The target was a transcriptional regulator of the ArsR family, from Desulfobulbaceae.

Target sequence: MRIYDLVMKDIADILKGLSEEVRLRLLLLLHRHGELCVCELIGALGLPQSTISRHLAYLKHSGWVTGSRRGAWMHYRLAPNPEPLRREILSALAGEAKNRAEVQQDEVNLALYLQNKTNQERCR

Starting binder sequence: HESEAELIEGVDWLEEEAAGGGGFDIDDLMFLANALMQDVEAHPTLPRRSRRRMLRRLRRVRRRLRAQ

Co-folded model of the target and the binder:
């Protein structure tokens, strides 16, 4: 009885973490770019800092990302050593999403943000 | 730009989490409260009464988080 609840609840919690467009876009950027700071994610998605930070906290709580404070800004990356299910889900999402206009626009916006932020003007 | 409704939703969510329901990291919740306060303060068109109410709620959230 408890074995079934633990397994299925864990799966539901993993998927619940991804049941939001903003969180999918954030996760896909981190998947492609590794580690990014909150300011870079704001630049990519064009959303307010409070919105970006809330969704990152949700992704952290649900086990998808980890964060570290570096100077004035939080930096985020994919959580290390993911369960096989997370790895498979992320692979499928990345494959499906790579041609989506929203994902492509996020990548363009990130590139523009990084270009306008010269080497000396990055987060920290 | 976030709408008034979206800001209210964020405040509502943060109040629920500060009450201890979801098990979120307290430091993360404090960071979020401060970020939301900044967005509410800087919002160009938020009605004055709504801005005051949201800031009051967020200050209460911060106090609850500090007490934990």
């Amino acid at each position: 009885m408890r074995i079934y609840d633990l397994v299925m609840k864990d799966i539901a919690d993993i998927l619940k973490g991804l049941s939001e467009e903003v969180r999918l876009r954030l996760l896909l950027l981190l998947h492609r770019h590794g580690e990014l700071c909150v300011c870079e994610l704001i630049g990519a998605l064009g959303l307010p800092q409070s919105t970006i930070s809330r969704h990152l906290a949700y992704l952290k709580h649900s086990g998808w990302v980890t964060g570290s404070r570096r100077g004035a800004w939080m930096h985020y990356r994919l959580a290390p050593n993911p369960e096989p299910l997370r790895r498979e889900i992320l692979s499928a999402l990345a494959g499906e999403a790579k041609n989506r206009a929203e994902v492509q626009q996020d990548e363009v916006n990130l590139a523009l943000y990084l270009q306008n932020k010269t080497n000396q003007e990055r987060c920290r | 730009h976030e709408s008034e409704a979206e800001l209210i939703e964020g405040v509502d969510w943060l109040e629920e989490e500060a009450a201890g329901g979801g098990g979120f990291d307290i430091d993360d919740l404090m960071f979020l409260a401060n970020a939301l306060m900044q967005d509410v303060e800087a919002h160009p068109t938020l009605p004055r009464r709504s801005r005051r109410r949201m800031l009051r709620r967020l200050r209460r959230v911060r106090r609850r988080l500090r007490a934990q």

All the structures and outcomes that follow came from computer prediction, and none was measured in an experiment.

## Step 1: Positions 24, 28 and 35

We begin with three swaps in the binder: Phe24 to Leu in a loop, and Asp28 to Tyr and Ala35 to Glu in the second helix. Together they were predicted to weaken binding. Neither the starting design nor this variant could be placed reliably on the target, so contacts offered no explanation. The starting design stayed.

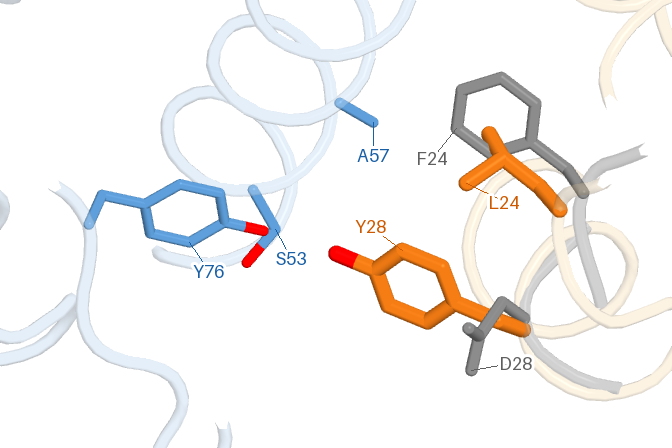
Asp28 to Tyr and Phe24 to Leu, with the old binder laid onto the new pose, showing old side chains in gray, new ones in orange and the target's Ser53, Ala57 and Tyr76 in blue. Throughout, dashed lines are the polar contacts of just the one model drawn; only those that persist from model to model count as bonds in the text.

## Step 2: Position 2

Near the binder's N-terminus, Glu2 to Gln gave what was expected to be a stronger binder. A definite pose emerged, with Gln2 resting against the target's Pro48 and hydrogen bonding to its Ser50 and Thr51. A neutral amide can both donate and accept hydrogen bonds, which may have suited those hydroxyl groups. This became the best design so far.

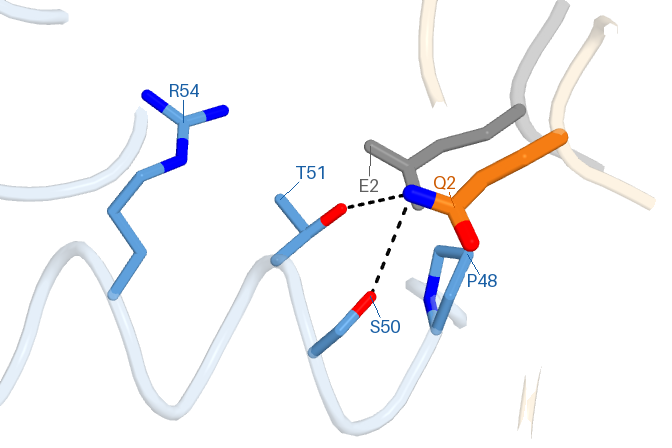
Glu2 to Gln, with the target's Pro48, Ser50, Thr51 and Arg54.

## Step 3: Position 36

Leu36 to Asn, in the second helix, left predicted binding about the same. Leucine had leaned on the target's Ser50, whereas asparagine only grazed it. The binder's Leu32 also lost touch with target Ser50, and its Ala35 with target Gln49. Those contacts apparently counted for little at this stage. Leu36 was retained.

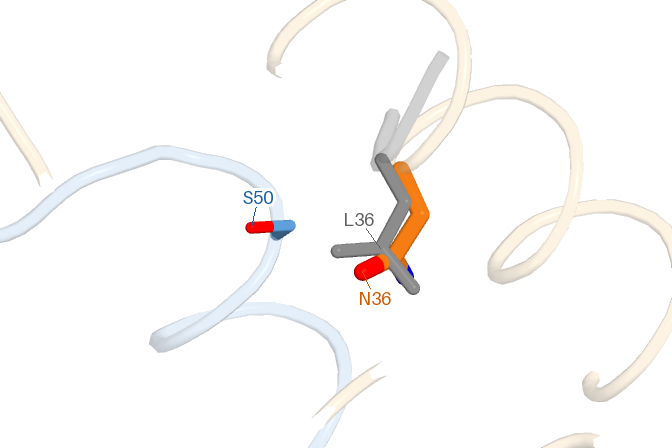
Leu36 to Asn, beside the target's Ser50.

## Step 4: Positions 2, 25 and 39

Next came Gln2 to Glu, Asp25 to Arg and Asp39 to Arg, a combination predicted to destabilize the complex greatly. The binder no longer had a dependable pose. Asp25, in the loop, had formed a salt bridge with the target's Lys60, and Asp39, in the second helix, had hydrogen bonded to the backbone and side chain of target Ser50. Arginine plausibly suited neither role, but position 2 changed too, so the blame could not be divided. All three were dropped.

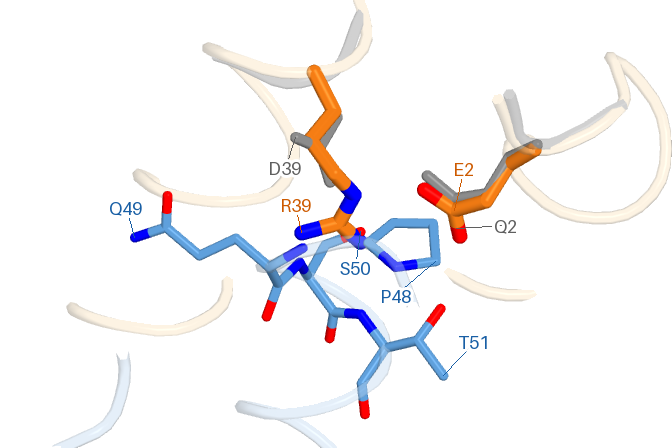
Asp39 to Arg and Gln2 to Glu, with the variant laid onto the earlier pose, near the target's Pro48, Gln49, Ser50 and Thr51.

## Step 5: Position 31

With Phe31 to Met, in the second helix, the modelled interface improved greatly. Phenylalanine had pressed against the target's Ser53 and Met74, while methionine kept only Met74. So the gain did not come from touching more residues. Perhaps a slim, flexible hydrophobic chain fitted where a rigid ring was awkward. Met31 joined Gln2 in the best design so far.

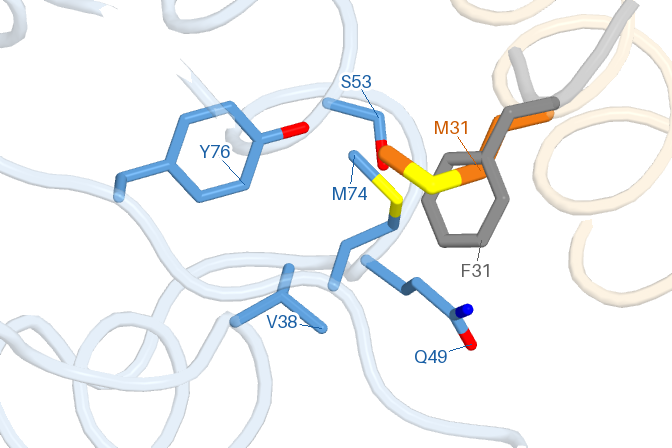
Phe31 to Met, with the target's Val38, Gln49, Ser53, Met74 and Tyr76.

## Step 6: Positions 23, 36 and 39

Gly23 to Leu, Leu36 to Gln and Asp39 to Thr produced what was expected to be a much weaker binder. Its position on the target became uncertain. Previously, Gly23 had brushed the target's His61, while Leu36 and Asp39 had both engaged target Ser50. Losing the carboxylate that accepted hydrogen bonds there was one possible cause, though no swap was isolated. None was kept.

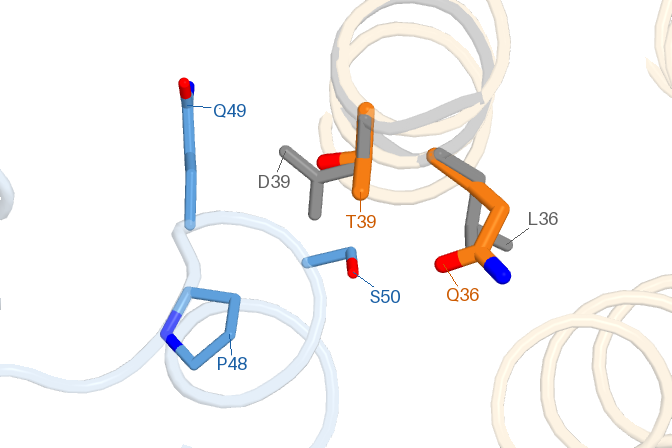
Asp39 to Thr and Leu36 to Gln, with the variant laid onto the earlier pose, near the target's Pro48, Gln49 and Ser50.

## Step 7: Positions 23, 24 and 38

Gly23 to Ala, Phe24 to Lys and Gln38 to Glu were together predicted to weaken binding sharply. In the binder's loop, Phe24 had nestled against the target's Ala57, Tyr58 and His61. Neither Lys24 nor Ala23 held a lasting contact, and the backbone hydrogen bond from binder Gly22 to target His61 disappeared. Position 38 skimmed target Gln49 either way.

Elsewhere, binder Trp13 moved from target Arg54 to Ala57 and Tyr58, and binder Met31 reached target Val38. The loop seemed to have let go, possibly because a charged lysine could not replace the aromatic ring. The set was discarded.

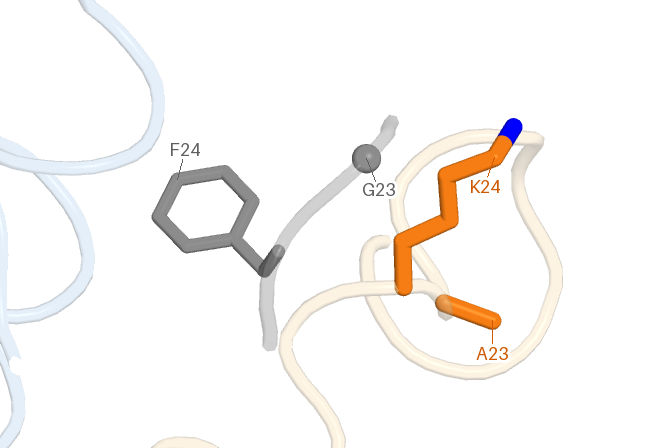
Phe24 to Lys and Gly23 to Ala, with the old binder laid onto the new pose and no target residue near enough to draw.

## Step 8: Position 27

Asp27 to Ala, early in the second helix, was predicted neither to strengthen nor to weaken binding appreciably. Aspartate had made only glancing contact with the target's Arg69, and alanine made no persistent contact at all. The position looked peripheral, and Asp27 stayed.

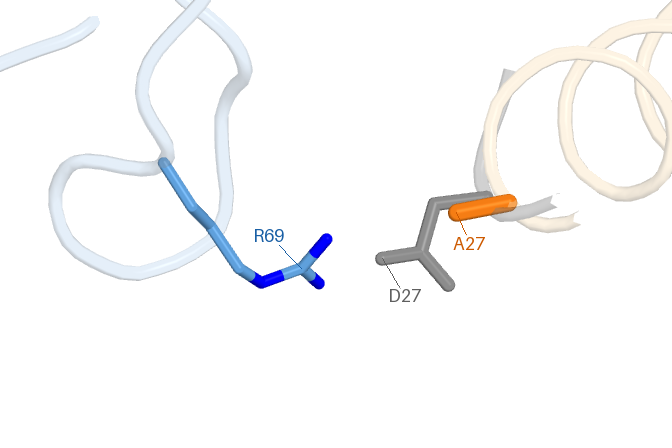
Asp27 to Ala, with the target's Arg69.

## Step 9: Positions 2, 27 and 38

After Gln2 to Pro, Asp27 to Glu and Gln38 to Arg, the modelled interface deteriorated. Proline still met the target's Pro48 but lacked glutamine's hydrogen bonds to Ser50 and Thr51. The longer Glu27 gained a salt bridge with target Arg69, while Arg38 remained at the fringe of target Gln49. The lost hydrogen bonds may have mattered, and a new salt bridge was not enough to rescue the set, which was rejected.

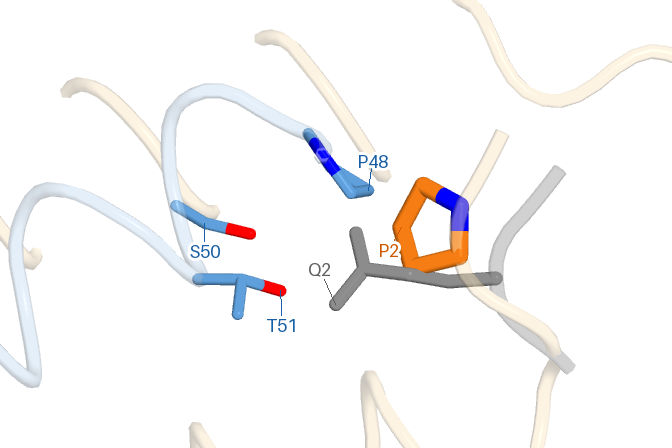
Gln2 to Pro, with the target's Pro48, Ser50 and Thr51.

## Step 10: Position 13

In the first helix, Trp13 to Glu was predicted to destabilize the complex. Tryptophan had lain against the target's Arg54, and glutamate formed a salt bridge with it instead. Meanwhile, binder Phe24 lost contact with target Ala57. A broad aromatic face probably served this arginine better than an exposed charge pair, which must compete with water. Trp13 remained.

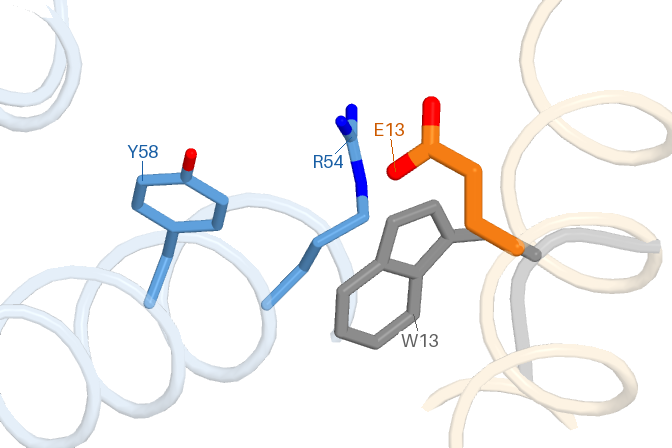
Trp13 to Glu, with the target's Arg54 and Tyr58.

## Step 11: Position 32

The variant carrying Leu32 to Met was expected to be a far weaker binder. From the second helix, leucine had contacted the target's Ser50, Ser53 and Arg54. Methionine kept the last two but traded Ser50 for Ala57, and binder Trp13 picked up target Tyr58. The longer chain may have disturbed the seating of the helix, although the contacts alone did not explain so large a loss. Leu32 stayed.

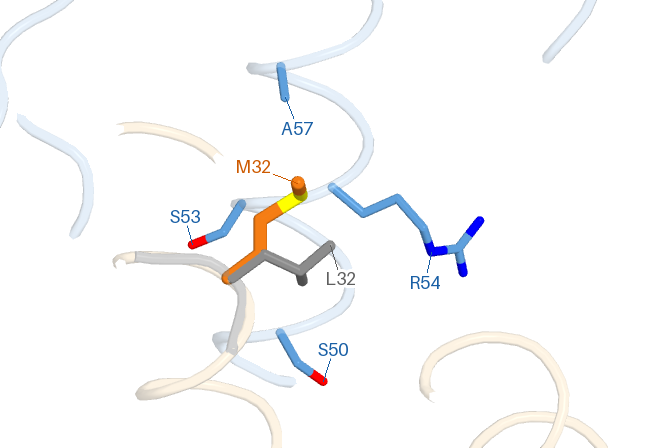
Leu32 to Met, with the target's Ser50, Ser53, Arg54 and Ala57.

## Step 12: Position 36

One turn along the helix, Leu36 to Met was predicted to weaken binding. Both side chains sat against the target's Ser50, so the contacts gave no clear reason. Since asparagine had been tolerated earlier, length may have mattered more here than hydrophobicity. The swap was not adopted.

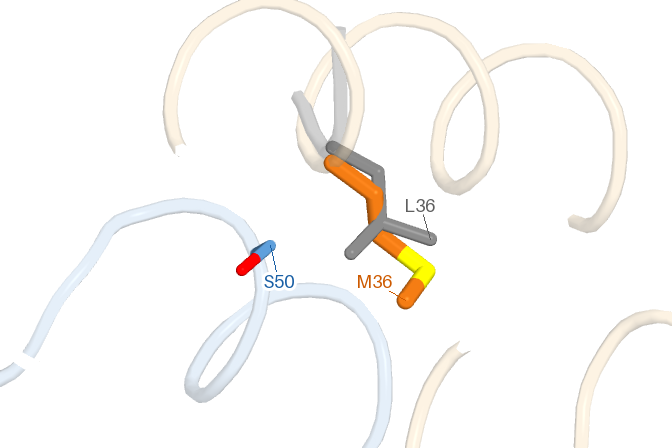
Leu36 to Met, beside the target's Ser50.

## Step 13: Positions 17, 32 and 39

Glu17 to Phe, Leu32 to Val and Asp39 to Glu were jointly predicted to stabilize the complex greatly. In the first helix, Phe17 lightly touched the target's Tyr58, where glutamate had held no regular contact. The smaller Val32 kept target Ser53 and Arg54 but released Ser50.

Glu39 preserved the hydrogen bonds to target Ser50, settled against it, and added a bond to the backbone of target Gln49. Its extra methylene may have helped it reach the backbone NH groups exposed at the start of that target helix. No single swap could take the credit, and all three entered the best design so far.

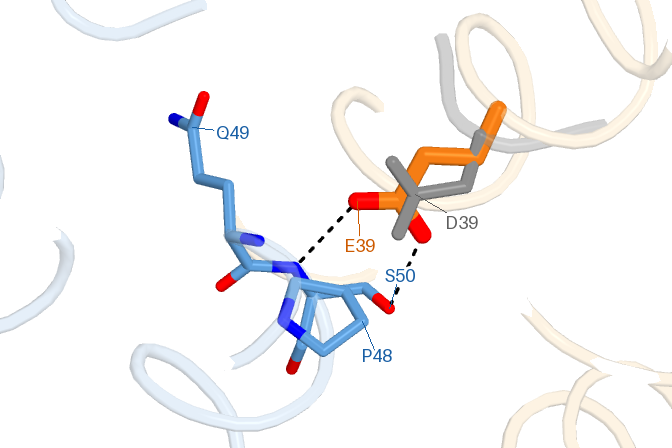
Asp39 to Glu, with the target's Pro48, Gln49 and Ser50.

## Step 14: Position 32

Val32 to Gln made the modelled interface deteriorate severely. Valine had fitted against the target's Ser53 and Arg54, but with glutamine the pose could no longer be trusted. A longer, polar side chain was probably hard to accommodate so close to the target's helix. Val32 was kept.

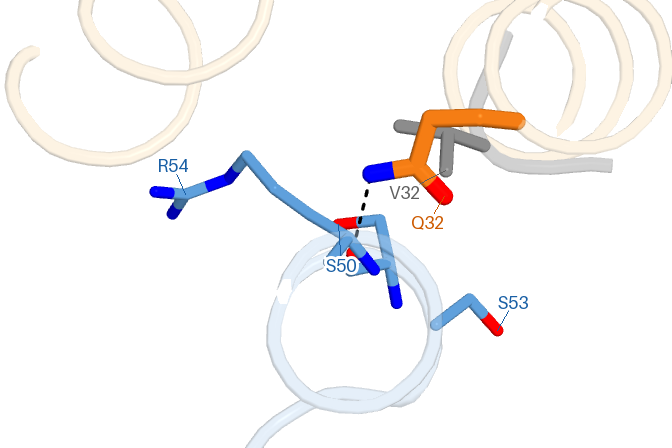
Val32 to Gln, with the target's Ser50, Ser53 and Arg54.

## Step 15: Position 13

For Trp13 to Phe, predicted binding was essentially unchanged. The smaller ring lay against the target's Arg54, as tryptophan had. Taken with the glutamate result, this suggested that an aromatic surface mattered more than which ring supplied it. The design continued with Trp13.

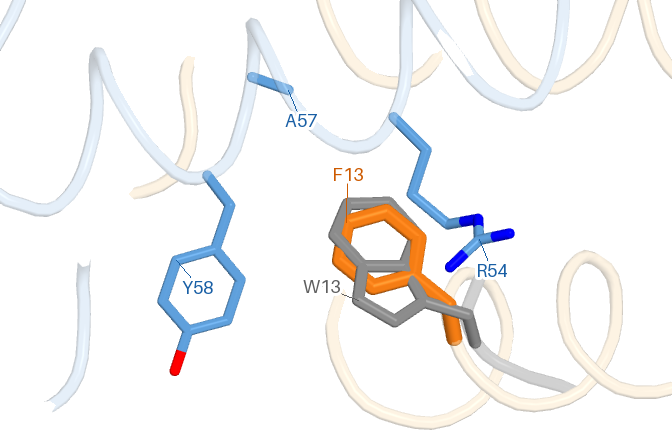
Trp13 to Phe, with the target's Arg54, Ala57 and Tyr58.

## Step 16: Position 32

Val32 to Lys was predicted to destabilize the complex drastically. Valine's fit against the target's Ser53 and Arg54 gave way to an unresolved pose. Lysine is long, like methionine and glutamine, and its positive charge near Arg54 may have added a further penalty. Valine stayed.

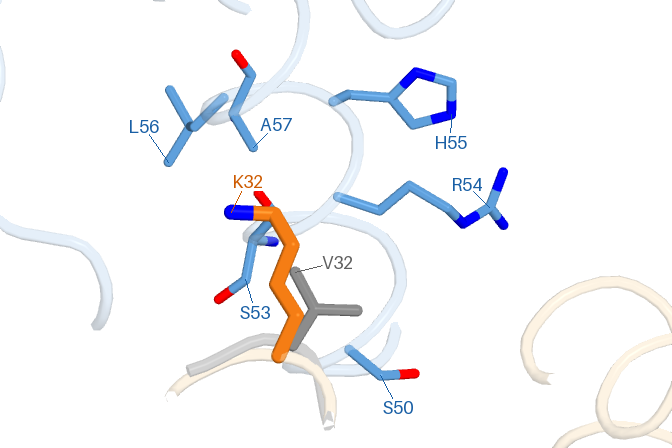
Val32 to Lys, with the variant laid onto the earlier pose, near the target's Ser50, Ser53, Arg54 and Ala57.

## Step 17: Position 23

In the loop, Gly23 to Glu was expected to give a binder of similar strength. Glycine had scarcely reached the target's His61, whereas glutamate rested against it and made a backbone hydrogen bond to it. However, binder Gly22 lost its own bond to His61, so the changes may have cancelled out. Gly23 was retained.

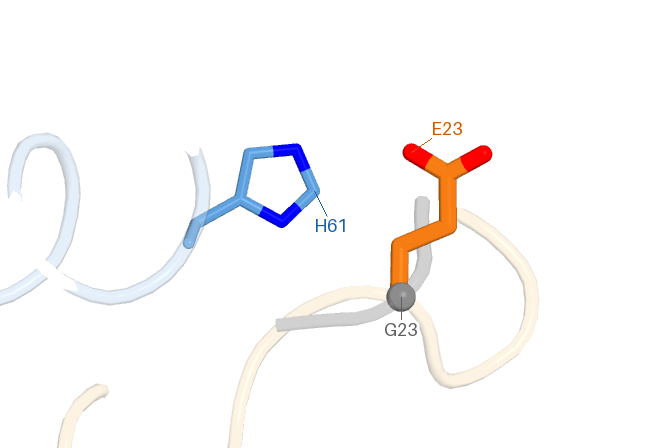
Gly23 to Glu, with the target's His61.

## Step 18: Positions 2, 32 and 39

Gln2 to Glu, Val32 to Tyr and Glu39 to Asp were predicted to weaken binding substantially. Gln2 had by then touched only the target's Pro48, and Glu2 added a hydrogen bond to Thr51. Tyr32 kept target Ser53 and Arg54, reached Ser50 and hydrogen bonded to Arg54. Asp39 still bonded to target Ser50, but lost the close packing there and the bond to the Gln49 backbone. Bulk at position 32 and shorter reach at 39 were both plausible causes, and the added hydrogen bonds did not compensate. The swaps were rejected.

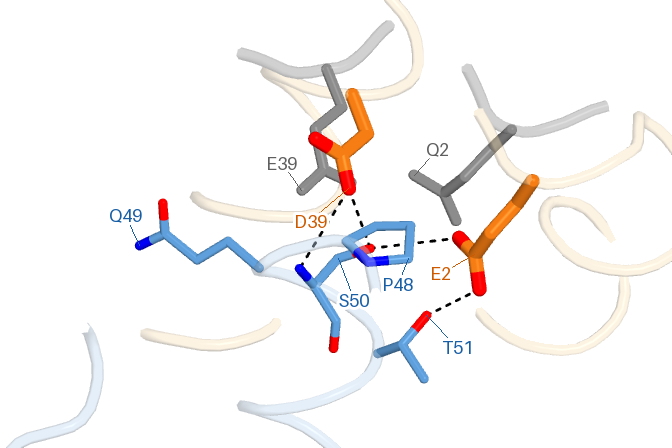
Glu39 to Asp and Gln2 to Glu, with the target's Pro48, Gln49, Ser50 and Thr51.

## What this target wants from a binder

The best design overall came from step 13 and differed from the start at Gln2, Phe17, Met31, Val32 and Glu39. It had a confidently modelled interface and was expected to be a much stronger binder than the starting design.

Final binder sequence: HQSEAELIEGVDWLEEFAAGGGGFDIDDLMMVANALMQEVEAHPTLPRRSRRRMLRRLRRVRRRLRAQ

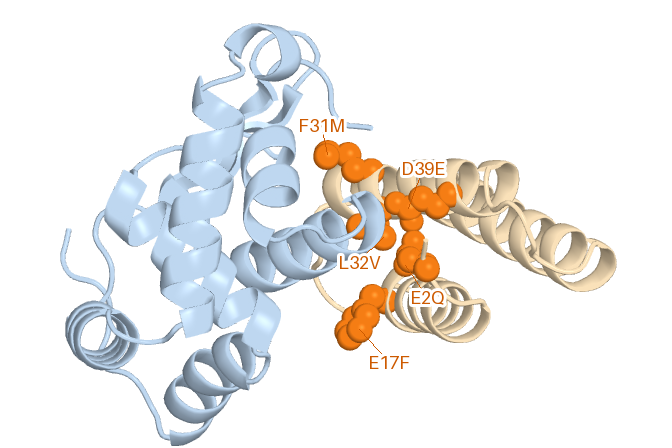
The whole final complex, with the target in pale blue, the binder in pale orange and the side chains that differ from the start as orange spheres.

Along the binder's second helix, the predictions favored methionine at 31 against target Met74, and a compact hydrophobic residue at 32 against target Ser53 and Arg54. Ala35 and Leu36 covered the area around target Ser50. At 39 they favored an acid, with glutamate reaching the backbone of target Gln49 and Ser50, though its benefit was never tested alone.

Elsewhere, they favored glutamine at 2 beside target Pro48 and an aromatic ring at 13 against target Arg54. The best design also kept Phe24 against target Ala57, Tyr58 and His61, the Gly22 backbone bonded to target His61, and Asp25 and Asp28 paired with target Lys60. Positions 23 and 27 each tolerated a single swap.

Above all, the predictions argued against long or bulky side chains at 32, whether polar or not. They also disfavored methionine at 36, glutamate at 13, and combinations that removed Phe24 or the acids at 25 and 39. An extra salt bridge or hydrogen bond was no guarantee of better predicted binding, and side chains of the right size and shape appeared to matter more.